User: The target is plethodontid modulating factor, from Plethodontinae: MRSTALLIVLVALFSTGEALRCYELDGTIVECEPGNDDICMYFNDGAEEFRRCGMRGECEDIDAIMKTDSTTFQCCSDDLCNA

The starting nanobody, numbered sequentially: QVQLQESGGGLVQAGGSLRVSCAASGRTLSDFINAWFRQAPGKEREFLAAMLRSGLTFYGDSVRGRFTISRDYAKNSVDLQLDGLRPEDTAVYYCAAGERVDYYRSADGYDYWGQGTQVTVSS

Predicted structure:
Amino acid sequence: MRSTALLIVLVALFSTGEALRCYELDGTIVECEPGNDDICMYFNDGAEEFRRCGMRGECEDIDAIMKTDSTTFQCCSDDLCNA
Amino acid sequence: QVQLQESGGGLVQAGGSLRVSCAASGRTLSDFINAWFRQAPGKEREFLAAMLRSGLTFYGDSVRGRFTISRDYAKNSVDLQLDGLRPEDTAVYYCAAGERVDYYRSADGYDYWGQGTQVTVSS
């Protein structure tokens, strides 16, 4: 516990901010990589389903195309928000 | 306005590969939602693939894992790589573009269409 807390503090001190974490489709938690770390996503329209890290532009794109009642789409920027 | 022209169709043996290309003039294709559809004789137009402005891609169930949509920014084109071709892939292949698309899998949502390119897969 003490060693784990120290490692967490050291990681935080070297970051420019807290790294966003998102769920993947299988329930795995991932830390988003730079260049893919704006938001967490969930998408399901019956034909495609994904849950992952993503970029804000992807959210805007999906918002521009979705008009069906069967589409579930979540785009959020809080840690672990796409559960 | 944008004008679309498909190319790269032809005759290919089953199991083969082909690359079809959709070149645009007038405007930059990456400013649109881009899609590929196909239509076999006597059938409805079938959704194959779409690419959103951000590069996010979607595929039809019958072609997922075999077809790949991509952009060539230098040529202002949207390409579809067709791998593992089967006789049932024989159709006219159409590219489409839209600025606003109500549902990306529906042909009705796209404003601009090419003339089509024939792909024929022999057994």

Model: Nothing here is measured in a lab; structures and outcomes alike are computer predictions.

User: The binder's Leu52, in CDR2, rests against target Asp61 and Ile65. Would Leu52Ala count as affinity maturation?

Model: No, it erodes predicted affinity, and no reliable pose emerges. Alanine is probably too short to reach that surface.

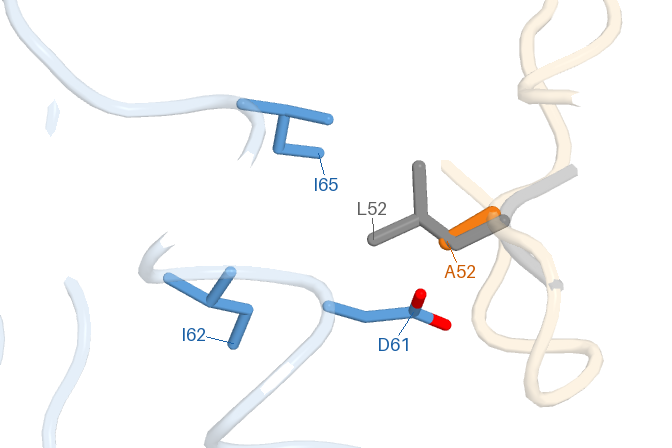
Leu52Ala near target Asp61, Ile62 and Ile65, with the old side chain gray, the new one orange and target residues blue. Each close-up shows one of several predicted models, with close polar atoms joined by dashes; the text follows the consensus of the predictions, so the two can differ.

User: Any binding benefit from Leu52Ile/Val101Trp? Besides Leu52's contacts, Val101 in CDR3 grazes target Ala64 and Ile65.

Model: None, the pair is a predicted liability, and the pose is uncertain. Isoleucine's different branching or tryptophan's bulk could fit poorly, but their effects can't be separated.

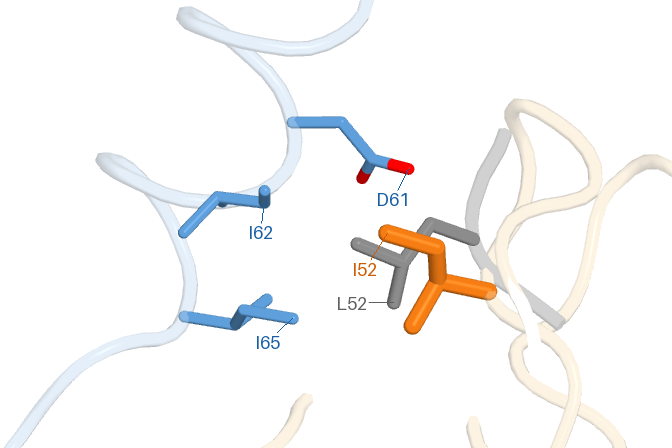
Leu52Ile near target Asp61, Ile62 and Ile65.

User: Arg105 in CDR3 lies against target Ala47. What's Arg105Gly likely to do to binding?

Model: Diminish it, by prediction. Glycine makes no lasting contact. It also removes a positive charge near target Asp45 and Glu48 and may make the loop floppier.

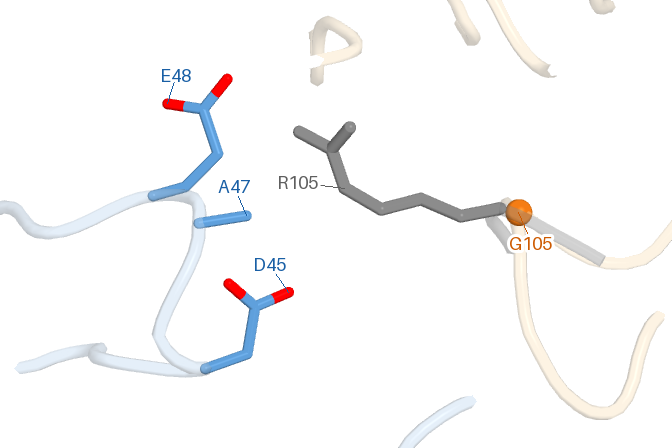
Arg105Gly near target Asp45, Ala47 and Glu48.

User: Tyr104 in CDR3 touches target Asp45 and Ile65, hydrogen-bonding to the former. Could Tyr104Asn cost the binder some grip?

Model: Yes, the modelled grip loosens greatly, leaving no dependable pose. Asparagine can hydrogen-bond, but likely lacks the ring's reach and nonpolar surface.

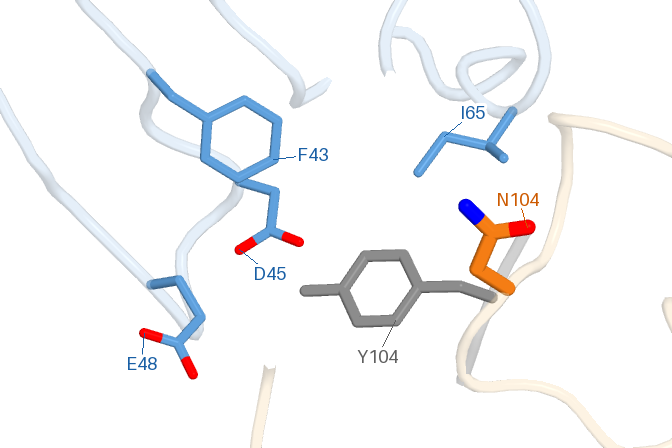
Tyr104Asn laid onto the earlier pose, near target Phe43, Asp45, Glu48 and Ile65.

User: Is binding worse or better with Tyr104Lys, replacing that same ring beside target Asp45 and Ile65?

Model: Predicted to be worse, again without a clear pose. A positive charge near Asp45 apparently can't make up for the ring.

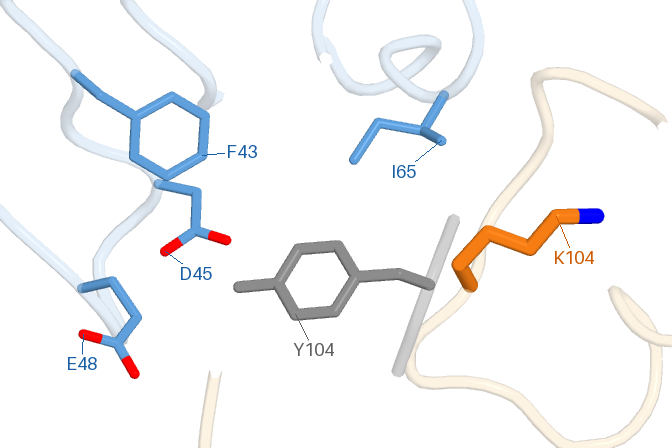
Tyr104Lys laid onto the earlier pose, near target Phe43, Asp45, Glu48 and Ile65.

User: Ser54 in CDR2 touches target Glu58 and hydrogen-bonds to Asp61 through both backbone and side chain. Is Ser54Lys an upgrade?

Model: Yes, a predicted upgrade, making this the best design so far. Lysine lies along target Gly57 and Asp61 and keeps the backbone bond. The backbones of binder Gly55 and Leu56 now also bond to Asp61, and Leu56 reaches target Glu58, though Tyr104 eases off Ile65. A positive side chain probably helps seat the loop on this acidic helix.

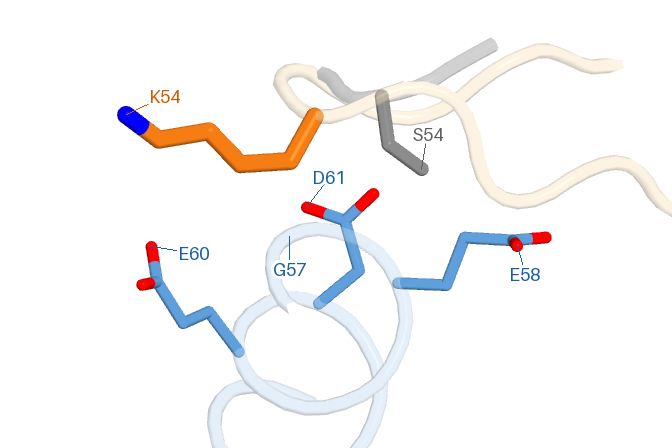
Ser54Lys near target Gly57, Glu58, Glu60 and Asp61.

User: Leu56 in CDR2 now nestles against target Glu58, Asp61 and Ile62. Would Leu56Gln mature affinity?

Model: No, computed affinity drops sharply and the pose becomes unreliable. A polar amide presumably suits the greasy surface around Ile62 poorly.

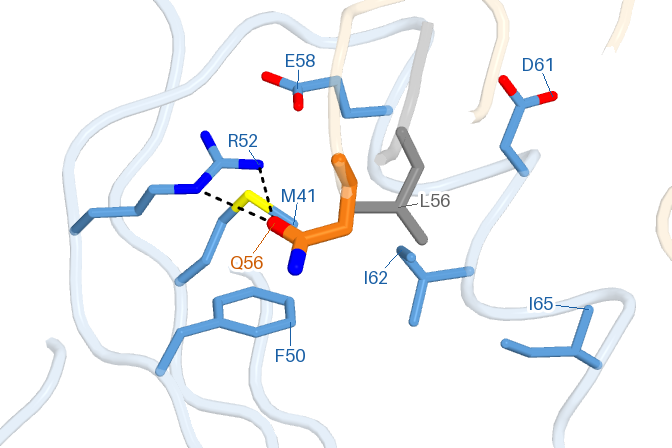
Leu56Gln near target Phe50, Glu58, Asp61, Ile62 and Ile65.

User: Tyr104 now only brushes target Asp45 and Ile65. Does Tyr104Phe bring any benefit?

Model: Yes, a predicted benefit, and it is carried forward. Phenylalanine just grazes Ile65, so the contacts don't explain the gain. The ring may be what matters, with the hydroxyl dispensable.

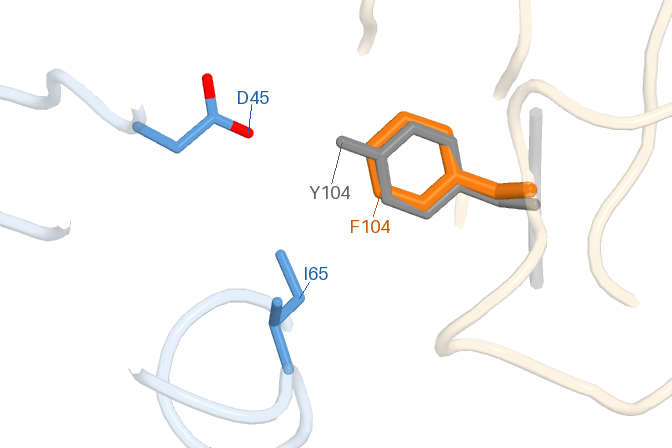
Tyr104Phe near target Asp45 and Ile65.

User: What should Val101Ala/Gly109Ser do to binding? Val101 skims target Ala64 and Ile65, while Gly109 in CDR3 has no stable contact.

Model: Likely enhance it, so both edits join the best design so far. Ala101 settles against target Ala64, and Ser109 stays off the target. Binder Asp102 gains a backbone-to-backbone hydrogen bond with Met66, Tyr103 meets Met66, and Phe104 presses on Ile65, which binder Leu52 and Phe58 release. The smaller alanine may let CDR3 approach more closely, but neither edit is tested alone.

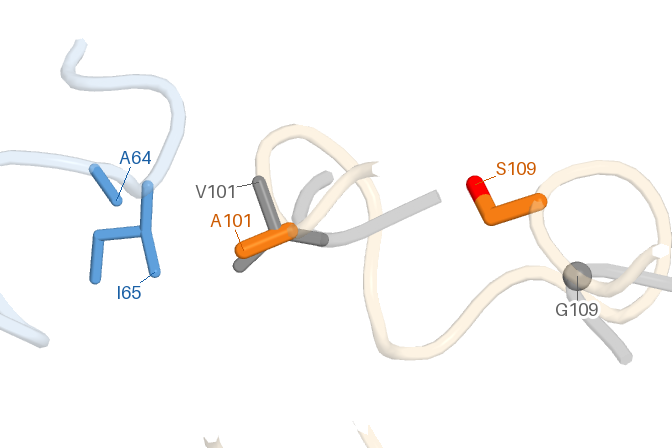
Val101Ala/Gly109Ser, with target Ala64 and Ile65.

User: Tyr59 in CDR2 hydrogen-bonds to target Glu48 through its backbone. Could Tyr59Phe loosen the grip?

Model: No, the predicted grip stays about as before, and Tyr59 is kept. The backbone bond survives, which is probably why losing the hydroxyl matters little.

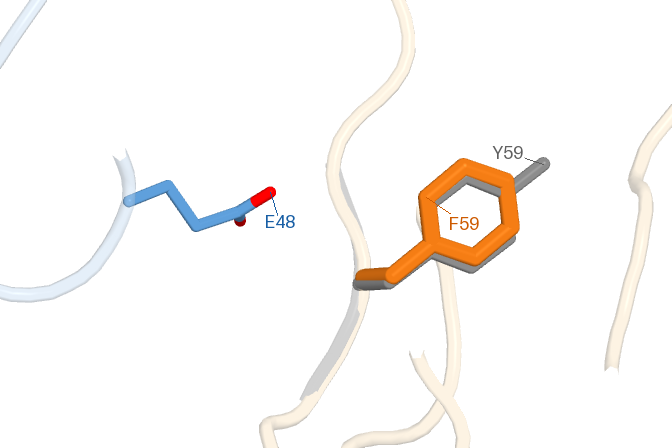
Tyr59Phe near target Glu48.

User: Phe104 sits against target Ile65. Is binding worse or better with Phe104Asp?

Model: Far worse in the prediction. Aspartate holds no steady contact. Binder Asp102 picks up Ile65, but Arg53 loses its backbone bond to target Asp61, and Ala101 leaves target Ala64. A short, negative side chain seems ill suited to a nonpolar spot on an acidic target.

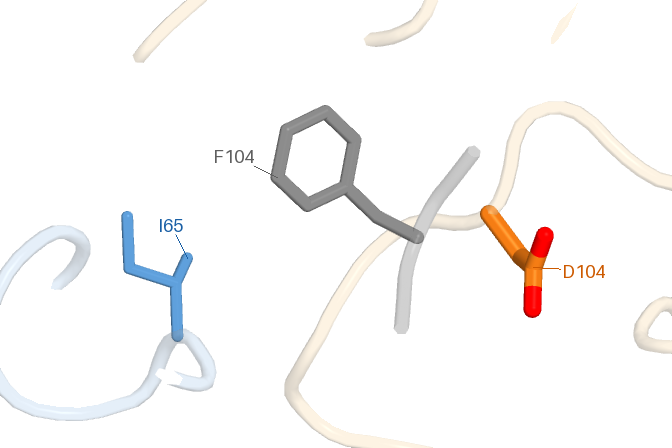
Phe104Asp near target Ile65.

User: Leu52 touches target Asp61, and Leu56 touches Phe50, Glu58, Asp61 and Ile62. Is Leu52Glu/Leu56Phe an upgrade?

Model: No, a large predicted downgrade, with no trustworthy pose. Glutamate may be repelled by Asp61, and phenylalanine may crowd leucine's niche; either or both could be responsible.

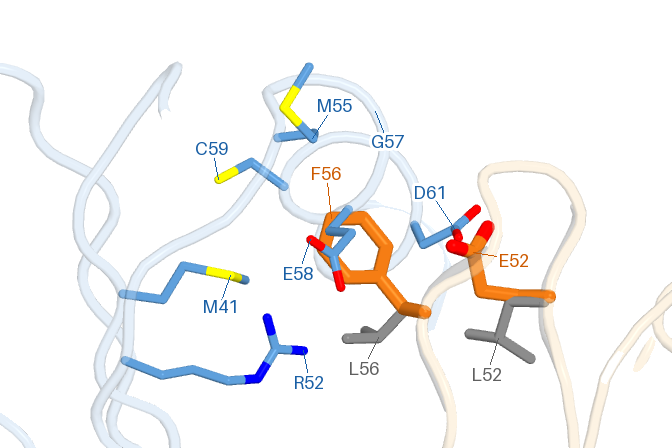
Leu52Glu/Leu56Phe laid onto the earlier pose, near target Met41, Arg52, Glu58 and Asp61.

User: Lys54 lies along target Gly57 and Asp61 and now forms a salt bridge with Glu60. Would Lys54Arg be affinity-maturing?

Model: No, predicted affinity stays about flat, so lysine remains. Arginine makes the same contacts, suggesting that either long, positive side chain serves.

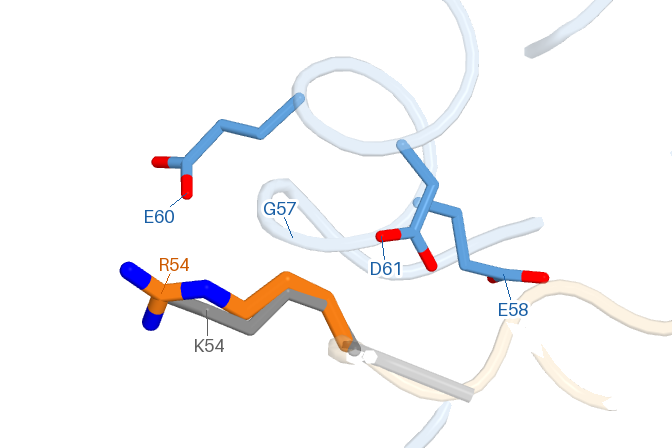
Lys54Arg near target Gly57, Glu58, Glu60 and Asp61.

User: Any benefit from Leu29Ile/Lys54Ser? Leu29 in CDR1 has no regular target contact, while Lys54 has that bridge to Glu60.

Model: None, it's a predicted liability. Ile29 stays off the target. Serine hydrogen-bonds to Asp61, but the salt bridge goes, as do the backbone bonds from binder Gly55 and Leu56. Since Ser54Lys helps on its own, the reversal is the likelier cause.

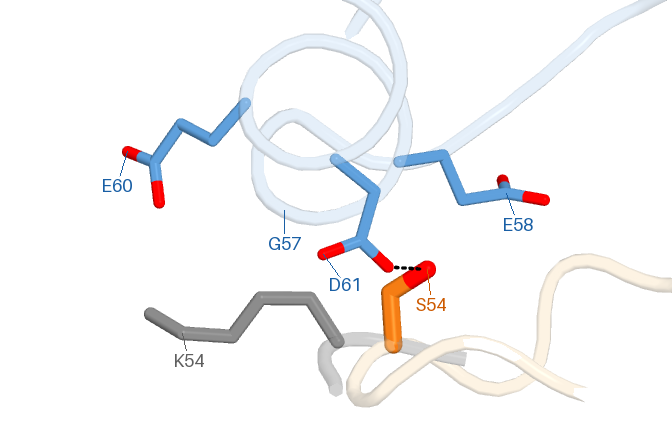
Lys54Ser near target Gly57, Glu58, Glu60 and Asp61.

User: With Lys54 paired to target Glu60 and Ala101 against target Ala64, what's Lys54Ser/Ala101Asn likely to do?

Model: Diminish predicted binding considerably. Asn101 touches target Ala64 and Ile65 and bonds to Asp61's backbone, but the same salt bridge and CDR2 backbone bonds disappear. The steeper drop hints that asparagine adds a penalty, though it isn't tested alone.

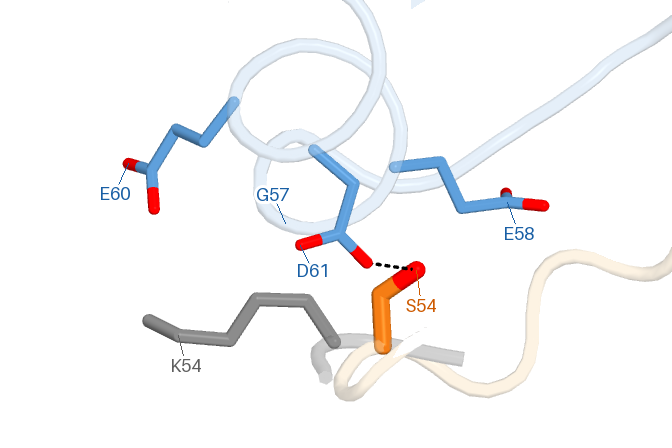
Lys54Ser, from the design with Ala101Asn, near target Gly57, Glu58, Glu60 and Asp61.

User: Leu56 sits among target Phe50, Glu58, Asp61 and Ile62, and Asp102 holds target Met66. Could Leu56Trp/Asp102Ala cost some grip?

Model: Yes, the modelled grip loosens, and the binder docks differently. Trp56 now meets target Phe43, Ile62, Ile65, Lys67 and Thr71 and hydrogen-bonds to Asp45, while Ala102 moves to target Phe50 and Arg52. Tryptophan may be too large for the original niche, but Asp102Ala could also contribute.

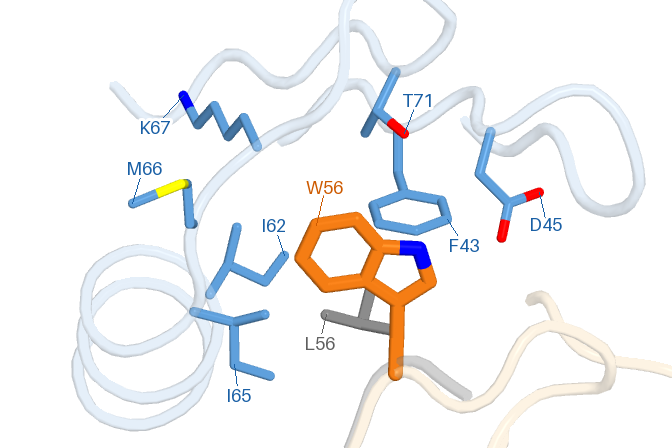
Leu56Trp with the old binder laid onto the new pose, near target Phe43, Asp45, Ile62, Ile65, Lys67 and Thr71.

User: Which design is best overall?

Model: The one carrying Ser54Lys/Val101Ala/Tyr104Phe/Gly109Ser, predicted to bind far better than the start, with a confidently modelled interface: QVQLQESGGGLVQAGGSLRVSCAASGRTLSDFINAWFRQAPGKEREFLAAMLRKGLTFYGDSVRGRFTISRDYAKNSVDLQLDGLRPEDTAVYYCAAGERADYFRSADSYDYWGQGTQVTVSS

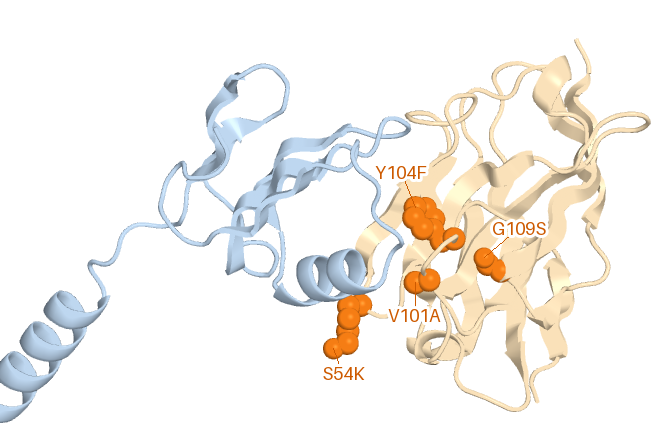
The final complex, with the target pale blue, the binder pale orange and side chains that differ from the start as orange spheres.

User: What does this target want from a binder?

Model: The predictions favor a CDR2 loop whose backbone, from Arg53 to Leu56, hydrogen-bonds to target Asp61. They favor lysine or arginine at binder position 54 to pair with target Glu60, leucine at 52 against Asp61, and leucine at 56 against target Phe50 and Ile62.

In CDR3 they favor an aromatic ring at 104, preferably phenylalanine, on target Ile65, and probably a small residue at 101 against target Ala64. Binder Asp102 and Tyr103 hold target Met66. Binder Arg105 forms salt bridges with target Asp45 and Glu48, and Glu48 is also held by framework Arg64, Phe58 and the backbone at 59, where tyrosine and phenylalanine do about equally well.

They argue against shrinking Leu52, stripping the positive side chains from 54 or 105, putting a polar residue at 56, and replacing the ring at 104 with an amide or a charge. Negative charge at 52 and bulky rings at 56 or 101 also look unfavorable, though that evidence comes only from paired edits.